A protein surface rich in carboxylates poses a chemical problem: a binder must cover its nonpolar patches while compensating any charges it strips of water. Such is this largely helical site on a DUF86 domain-containing protein from Brevundimonas. All structures and binding effects here are computed rather than measured.

Target: MSRRPVRALLQDIVDYGEEAVATVADLDGDAILAERFREHAVLRTVQIVGEASAQILQVRPQGIEGLALRDAAGLRNILVHGYAKARMDRVVIIVRRDVVALVNAAKAALATGEDYE

Starting nanobody: QVQLQESGGGLVQPGGSLRLSCAASGFIDDELRESWVRQAPGEGREWVSYIMTSSGRKYYADSVKGRFTIARDNVKNTLYLLMDSLKSDDTAVYYCARVFWVRNPDGTWVAKQVWGQGTQVTVSS

The two are predicted to dock like this:
Amino acid sequence: MSRRPVRALLQDIVDYGEEAVATVADLDGDAILAERFREHAVLRTVQIVGEASAQILQVRPQGIEGLALRDAAGLRNILVHGYAKARMDRVVIIVRRDVVALVNAAKAALATGEDYE
Amino acid sequence: QVQLQESGGGLVQPGGSLRLSCAASGFIDDELRESWVRQAPGEGREWVSYIMTSSGRKYYADSVKGRFTIARDNVKNTLYLLMDSLKSDDTAVYYCARVFWVRNPDGTWVAKQVWGQGTQVTVSS
């Protein structure tokens, strides 16, 4: 399989990171926090963001200015090794703070037109 | 500032069809997601379908997949839920919701969600 371009990985961070962010935003306004669909959506999207971040670091070990790619790549470990014991309250905090910041930094990186290869 | 108004609910026989509409008034900047959620009597809320604004990806709950279609009219700023092959289990109040980016005064971003008032769908056996 051919490796995906870094810009495609940045776009994945934006697309799936925004899905994660949108999913936890529902929790601020209502008592729909316990829905299984929402839990699965958050975990799936955060894992995809983490994997995309790790793949960028394989191409660019120095990372990209403004993107906390190493921290984001670490999200895979939280979801894989401790899923049954994971704290969803902590995942929500990570999404609202760290994933939000990563998404907006990835948008800024995409706006430069650089290919980051 | 953003207000959502659902319409198109009603009473329908099993196997019938309905189209729900959700019109938005007010300016929506940097929208992330539009969704339909339903609540049956005595039950919690259930996500029915959503569409991500930037990617265009659409998602459906297993209970409605193949029978419901989410669609958007960008000109009218209106979200639709096309409901076919309706069953008694689809009886619920249906709400639309939108999530969008808001920039705090300190320059950080947050996502906010607004909800409509709901429209009743009743599938009478």

Numbering runs sequentially along each chain, not by an antibody scheme. Mutations are always in the nanobody, and each mutant is built on the reference, the best design so far.

## Mutant 1

Problem: If the reference acquires S55->T + R103->K, which way does predicted binding move?

Solution: Upward, and both mutations carry forward. In CDR2, threonine adds a methyl group and rests against target D15, as serine does. Position 103 in CDR3 makes no lasting contact either way. These contacts do not explain the gain.

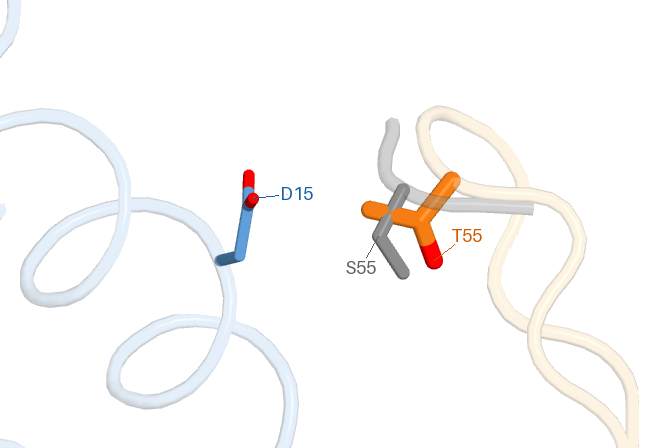
S55->T beside target D15, with the old side chain gray, the new one orange and target residues blue. These views use one predicted model apiece and draw its polar contacts as dashes; the description keeps to bonds found in a majority of the models.

## Mutant 2

Problem: How does L32->T compare with the reference in predicted affinity?

Solution: It falls far short. This CDR1 leucine lies against target E18, V21 and A22, whereas the mutant has no reliable placement. Threonine is probably too short and polar to cover that patch.

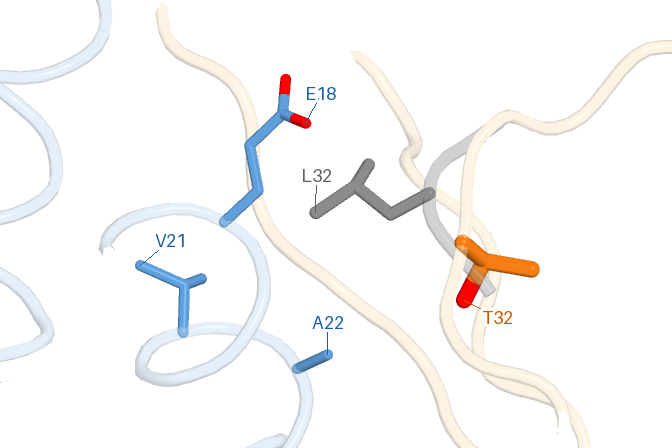
L32->T with target E18, V21 and A22.

## Mutant 3

Problem: If L32->R + Y50->W is the only difference, does modelled binding stay the same?

Solution: No, it drops sharply, leaving no clear binding mode. Arginine brings charge to leucine's partly nonpolar patch, and tryptophan lacks the hydroxyl with which Y50 can hydrogen-bond to target E19. Either could be responsible.

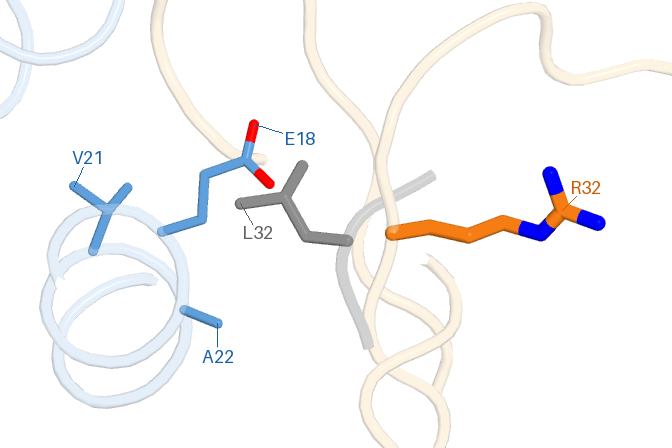
L32->R, overlaid on the reference pose, with target E18, V21 and A22.

## Mutant 4

Problem: Suppose the reference takes on V99->L: where does predicted binding go?

Solution: Up, making this the new reference. The longer CDR3 side chain keeps target A22 and also reaches A25, plausibly improving nonpolar coverage. Other contacts rearrange: binder M52 gains target A22, for instance, while binder Y50 loses its hydrogen bond to target E19.

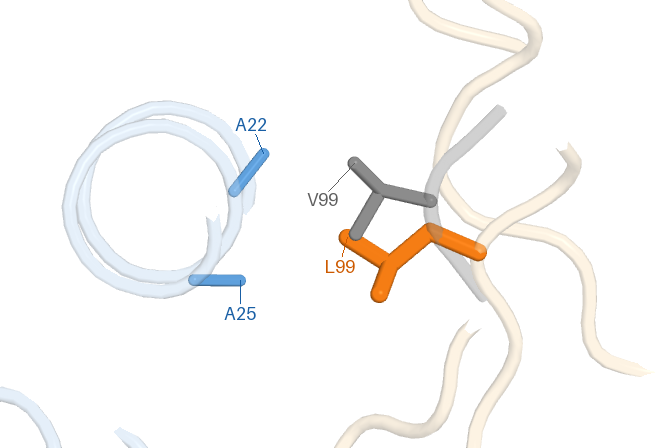
V99->L with target A22 and A25.

## Mutant 5

Problem: How does the computed affinity of Y59->W + L99->D compare?

Solution: It outperforms the reference, and both mutations are kept. Position 59 trades a hydrogen bond to target E19 for aromatic packing against F37, while D99 retains target A22 but not A25. The nanobody shifts, and its R45 gains a salt bridge to target E35. Neither mutation can be credited alone.

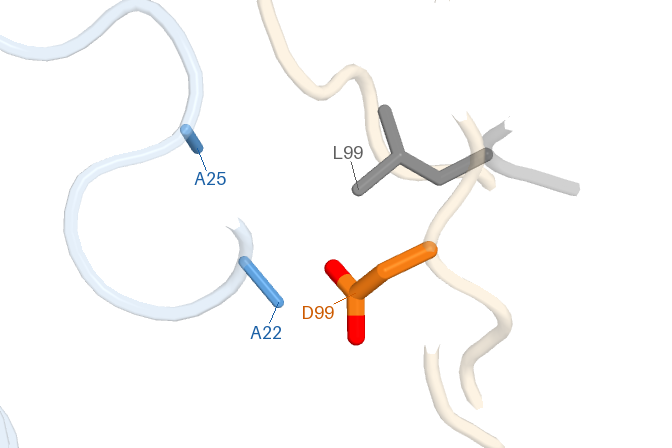
L99->D with target A22 and A25.

## Mutant 6

Problem: With only R33->M + W59->Y changed, does predicted binding hold steady?

Solution: No, it decreases greatly. Methionine still touches target A22 but loses arginine's hydrogen bond to T23. Tyrosine leaves target F37 for E19 and R44, and binder R45 loses its salt bridge. Several losses may add up.

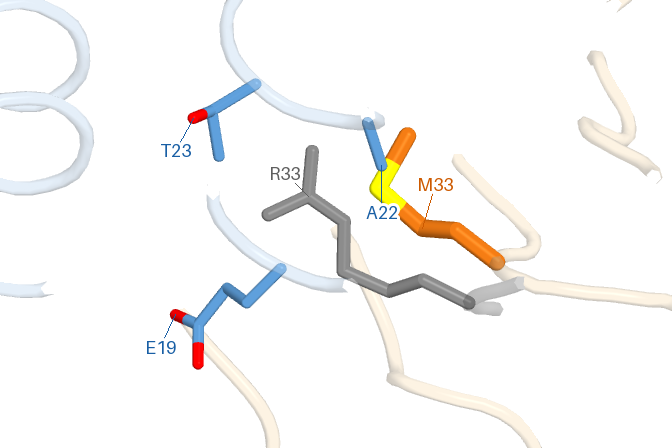
R33->M with target E19, A22 and T23.

## Mutant 7

Problem: In which direction does M52->K + R57->W move modelled binding?

Solution: Steeply downward. In the reference, M52 lies against target E18 and E19, while R57 forms salt bridges with target D15 and E19. The mutant finds no convincing fit, suggesting that a nearby lysine cannot replace this combination of packing and charge pairing.

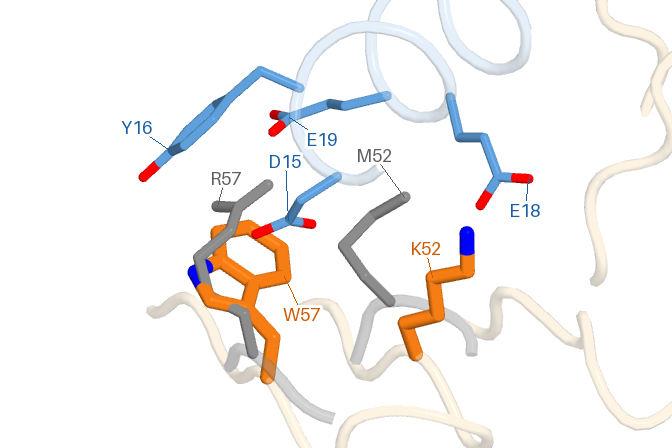
M52->K + R57->W, overlaid on the reference pose, with target D15, Y16, E18 and E19.

## Mutant 8

Problem: How does R57->Y fare against the reference in expected affinity?

Solution: Far worse, with its placement uncertain. Tyrosine could in principle lean on target Y16, as arginine does, but it cannot form the two salt bridges, a likely reason for the loss.

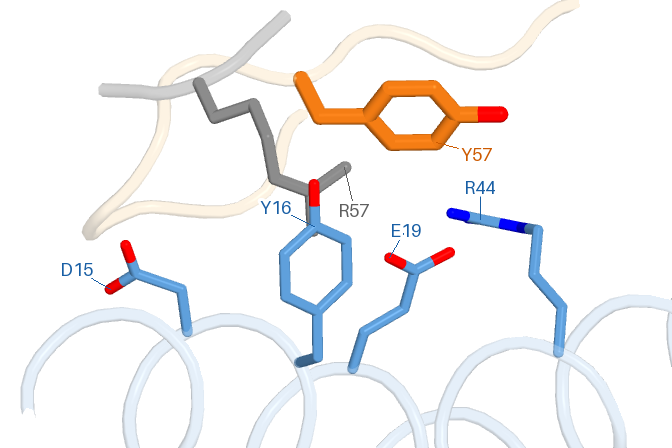
R57->Y with target D15, Y16, E19 and R44.

## Mutant 9

Problem: If T55->S is the sole change, is predicted binding unaltered?

Solution: No, it falls a long way. Threonine sits against target Q11 and D15 and hydrogen-bonds to the latter. Serine instead bonds to target E19, with the nanobody differently placed. Both carry a hydroxyl, so threonine's methyl group may help hold the reference arrangement.

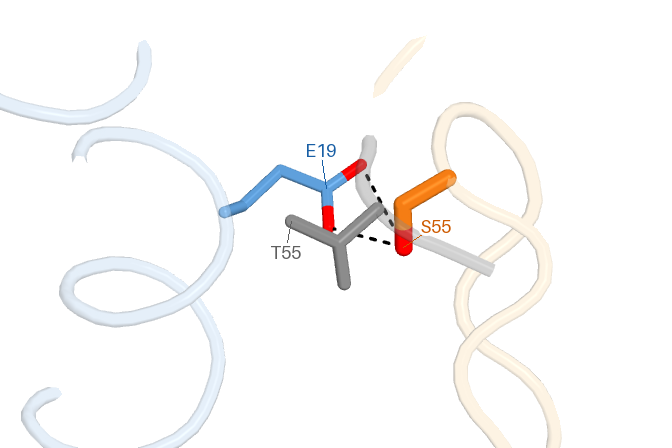
T55->S with target E19, the old binder overlaid on the new pose.

## Mutant 10

Problem: Should the reference acquire W59->Y + K112->R, which way does computed binding go?

Solution: Downward. Tyrosine still meets target F37, and arginine preserves lysine's salt bridge to target D26. The smaller ring might cover less surface, but these contacts leave the cause unresolved.

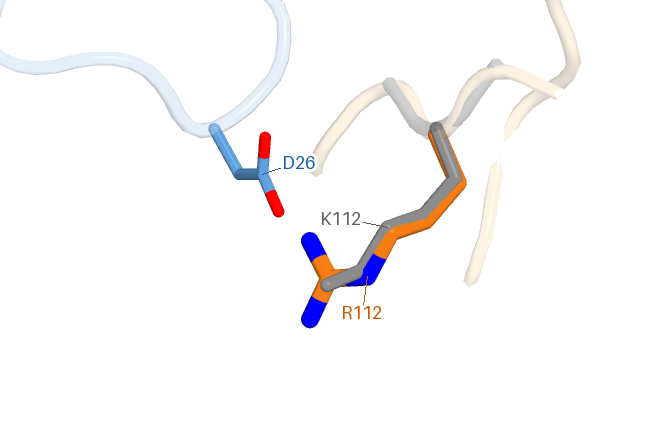
K112->R with target D26.

## Mutant 11

Problem: Where does L32->K + R33->S stand in predicted affinity?

Solution: Far below the reference, without a dependable pose. Lysine puts a charge where leucine covers target E18 and A22, and serine is probably too short to reach target T23. Their separate costs are unknown.

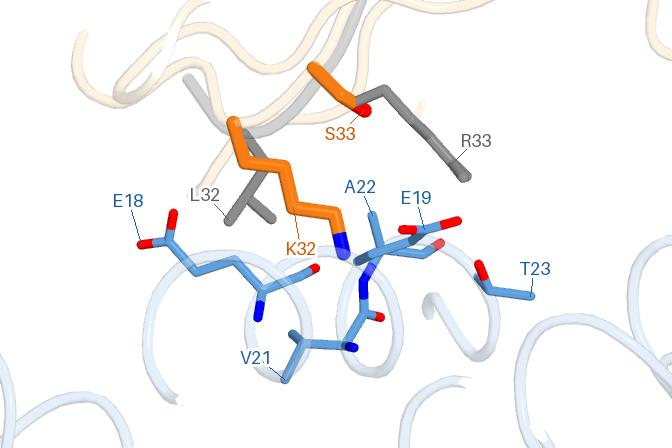
L32->K + R33->S, overlaid on the reference pose, with target E18, E19, V21, A22 and T23.

## Mutant 12

Problem: Does modelled binding remain the same with just R57->Q + D99->S?

Solution: No, it weakens greatly, and no clear placement emerges. Glutamine can hydrogen-bond but lacks the charge that pairs with target D15 and E19. That seems a likely cause, though replacing aspartate beside target A22 may contribute.

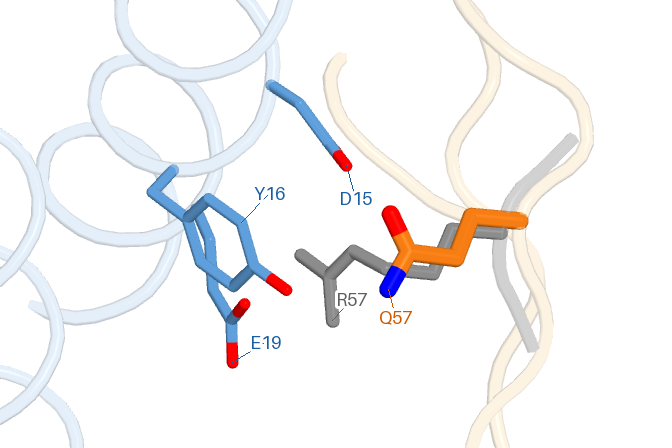
R57->Q, overlaid on the reference pose, with target D15, Y16 and E19.

## Mutant 13

Problem: Imagine adding K112->M to the reference: where does predicted binding head?

Solution: Sharply down, with no trustworthy fit. Methionine resembles lysine in length and flexibility but is neutral, which suggests that the salt bridge to target D26 matters beyond simple packing.

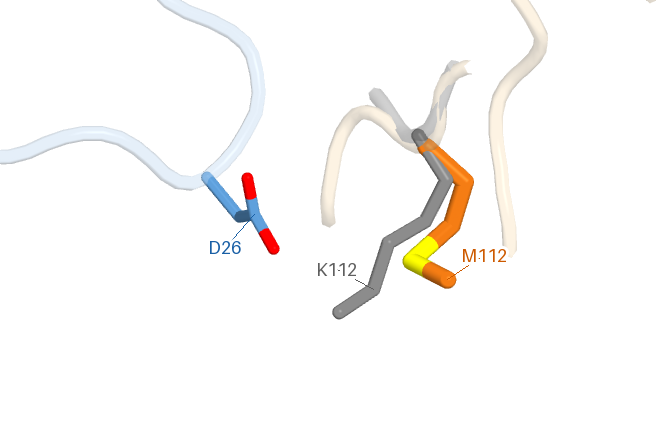
K112->M, overlaid on the reference pose, with target D26.

## Mutant 14

Problem: How does D99->R + A111->P compare in computed affinity?

Solution: It trails the reference badly and cannot be placed reliably. Binder A111 touches target V21 and shares a backbone hydrogen bond with target D26. Proline, rigid and lacking an amide hydrogen, could disrupt that pairing, while arginine may crowd target A22.

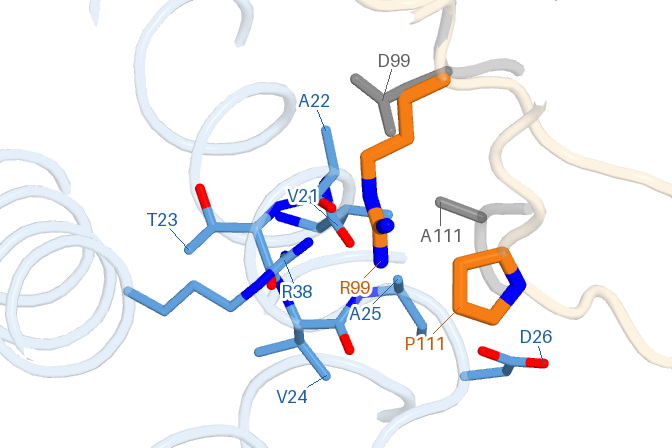
D99->R + A111->P, overlaid on the reference pose, with target V21 through D26 and R38.

## Mutant 15

Problem: If only D99->N + W101->Q differs, does expected binding stay level?

Solution: No, it drops steeply, and the pose becomes uncertain. Glutamine probably cannot replace tryptophan's broad ring against target V21 and V100. Asparagine also removes a charge beside target A22, so the cause is not isolated.

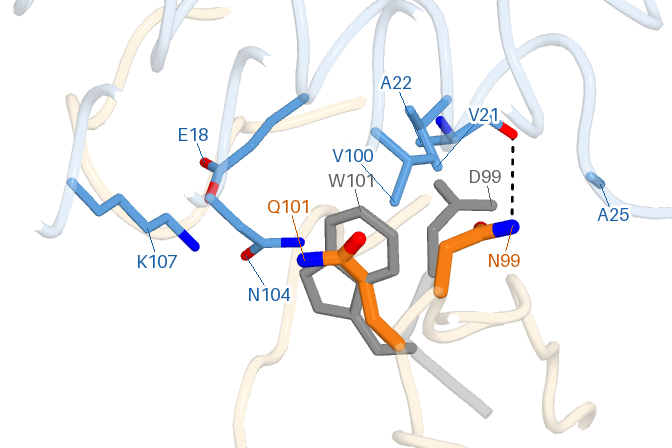
D99->N + W101->Q with target residues including V21, A22 and V100.

## Mutant 16

Problem: Which way does R57->K send predicted binding?

Solution: Far downward. Lysine keeps the charge yet only grazes target D15 and Y16, without either salt bridge, and binder T55 loses its contact with target Q11 and its hydrogen bond to D15. Arginine's reach and forked guanidinium group appear to matter.

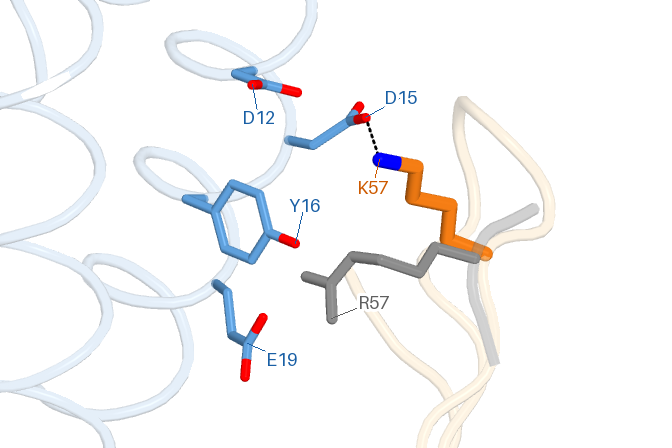
R57->K with target D12, D15, Y16 and E19.

## What the target favors

The best design is mutant 5, which carries S55->T + Y59->W + V99->D + R103->K relative to the start and is predicted to bind far better, with a confidently modelled interface.

Final sequence: QVQLQESGGGLVQPGGSLRLSCAASGFIDDELRESWVRQAPGEGREWVSYIMTSTGRKWYADSVKGRFTIARDNVKNTLYLLMDSLKSDDTAVYYCARDFWVKNPDGTWVAKQVWGQGTQVTVSS

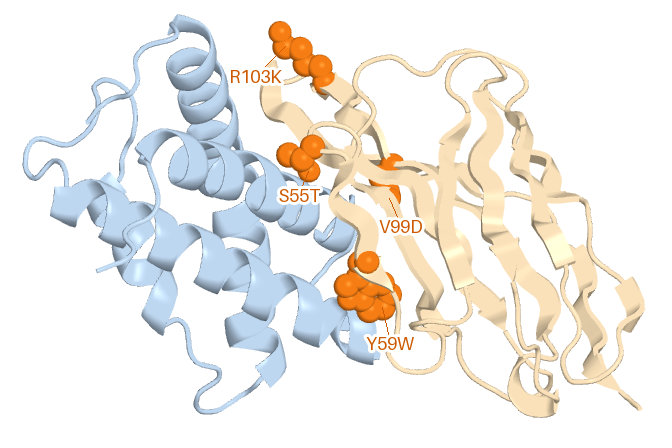
The final complex, with the target pale blue, the binder pale orange and side chains that differ from the start as orange spheres.

The predictions favor precisely placed positive charges: arginine at binder position 57 for target D15 and E19, and lysine at 112 for target D26. They also favor leucine at 32 against target E18 and A22, and threonine at 55 against target Q11 and D15. Single mutations support all four choices.

Paired mutations give less certain support to binder W59 on target F37, W101 on target V21 and V100, R33 bonding to target T23, and A111 pairing with the target backbone. Position 99 accepts leucine, or aspartate alongside W59.

The changes to avoid, by these predictions, are making the nonpolar contacts polar, neutralizing the salt bridges, and assuming that similar residues are interchangeable: even lysine at 57 or serine at 55 is costly.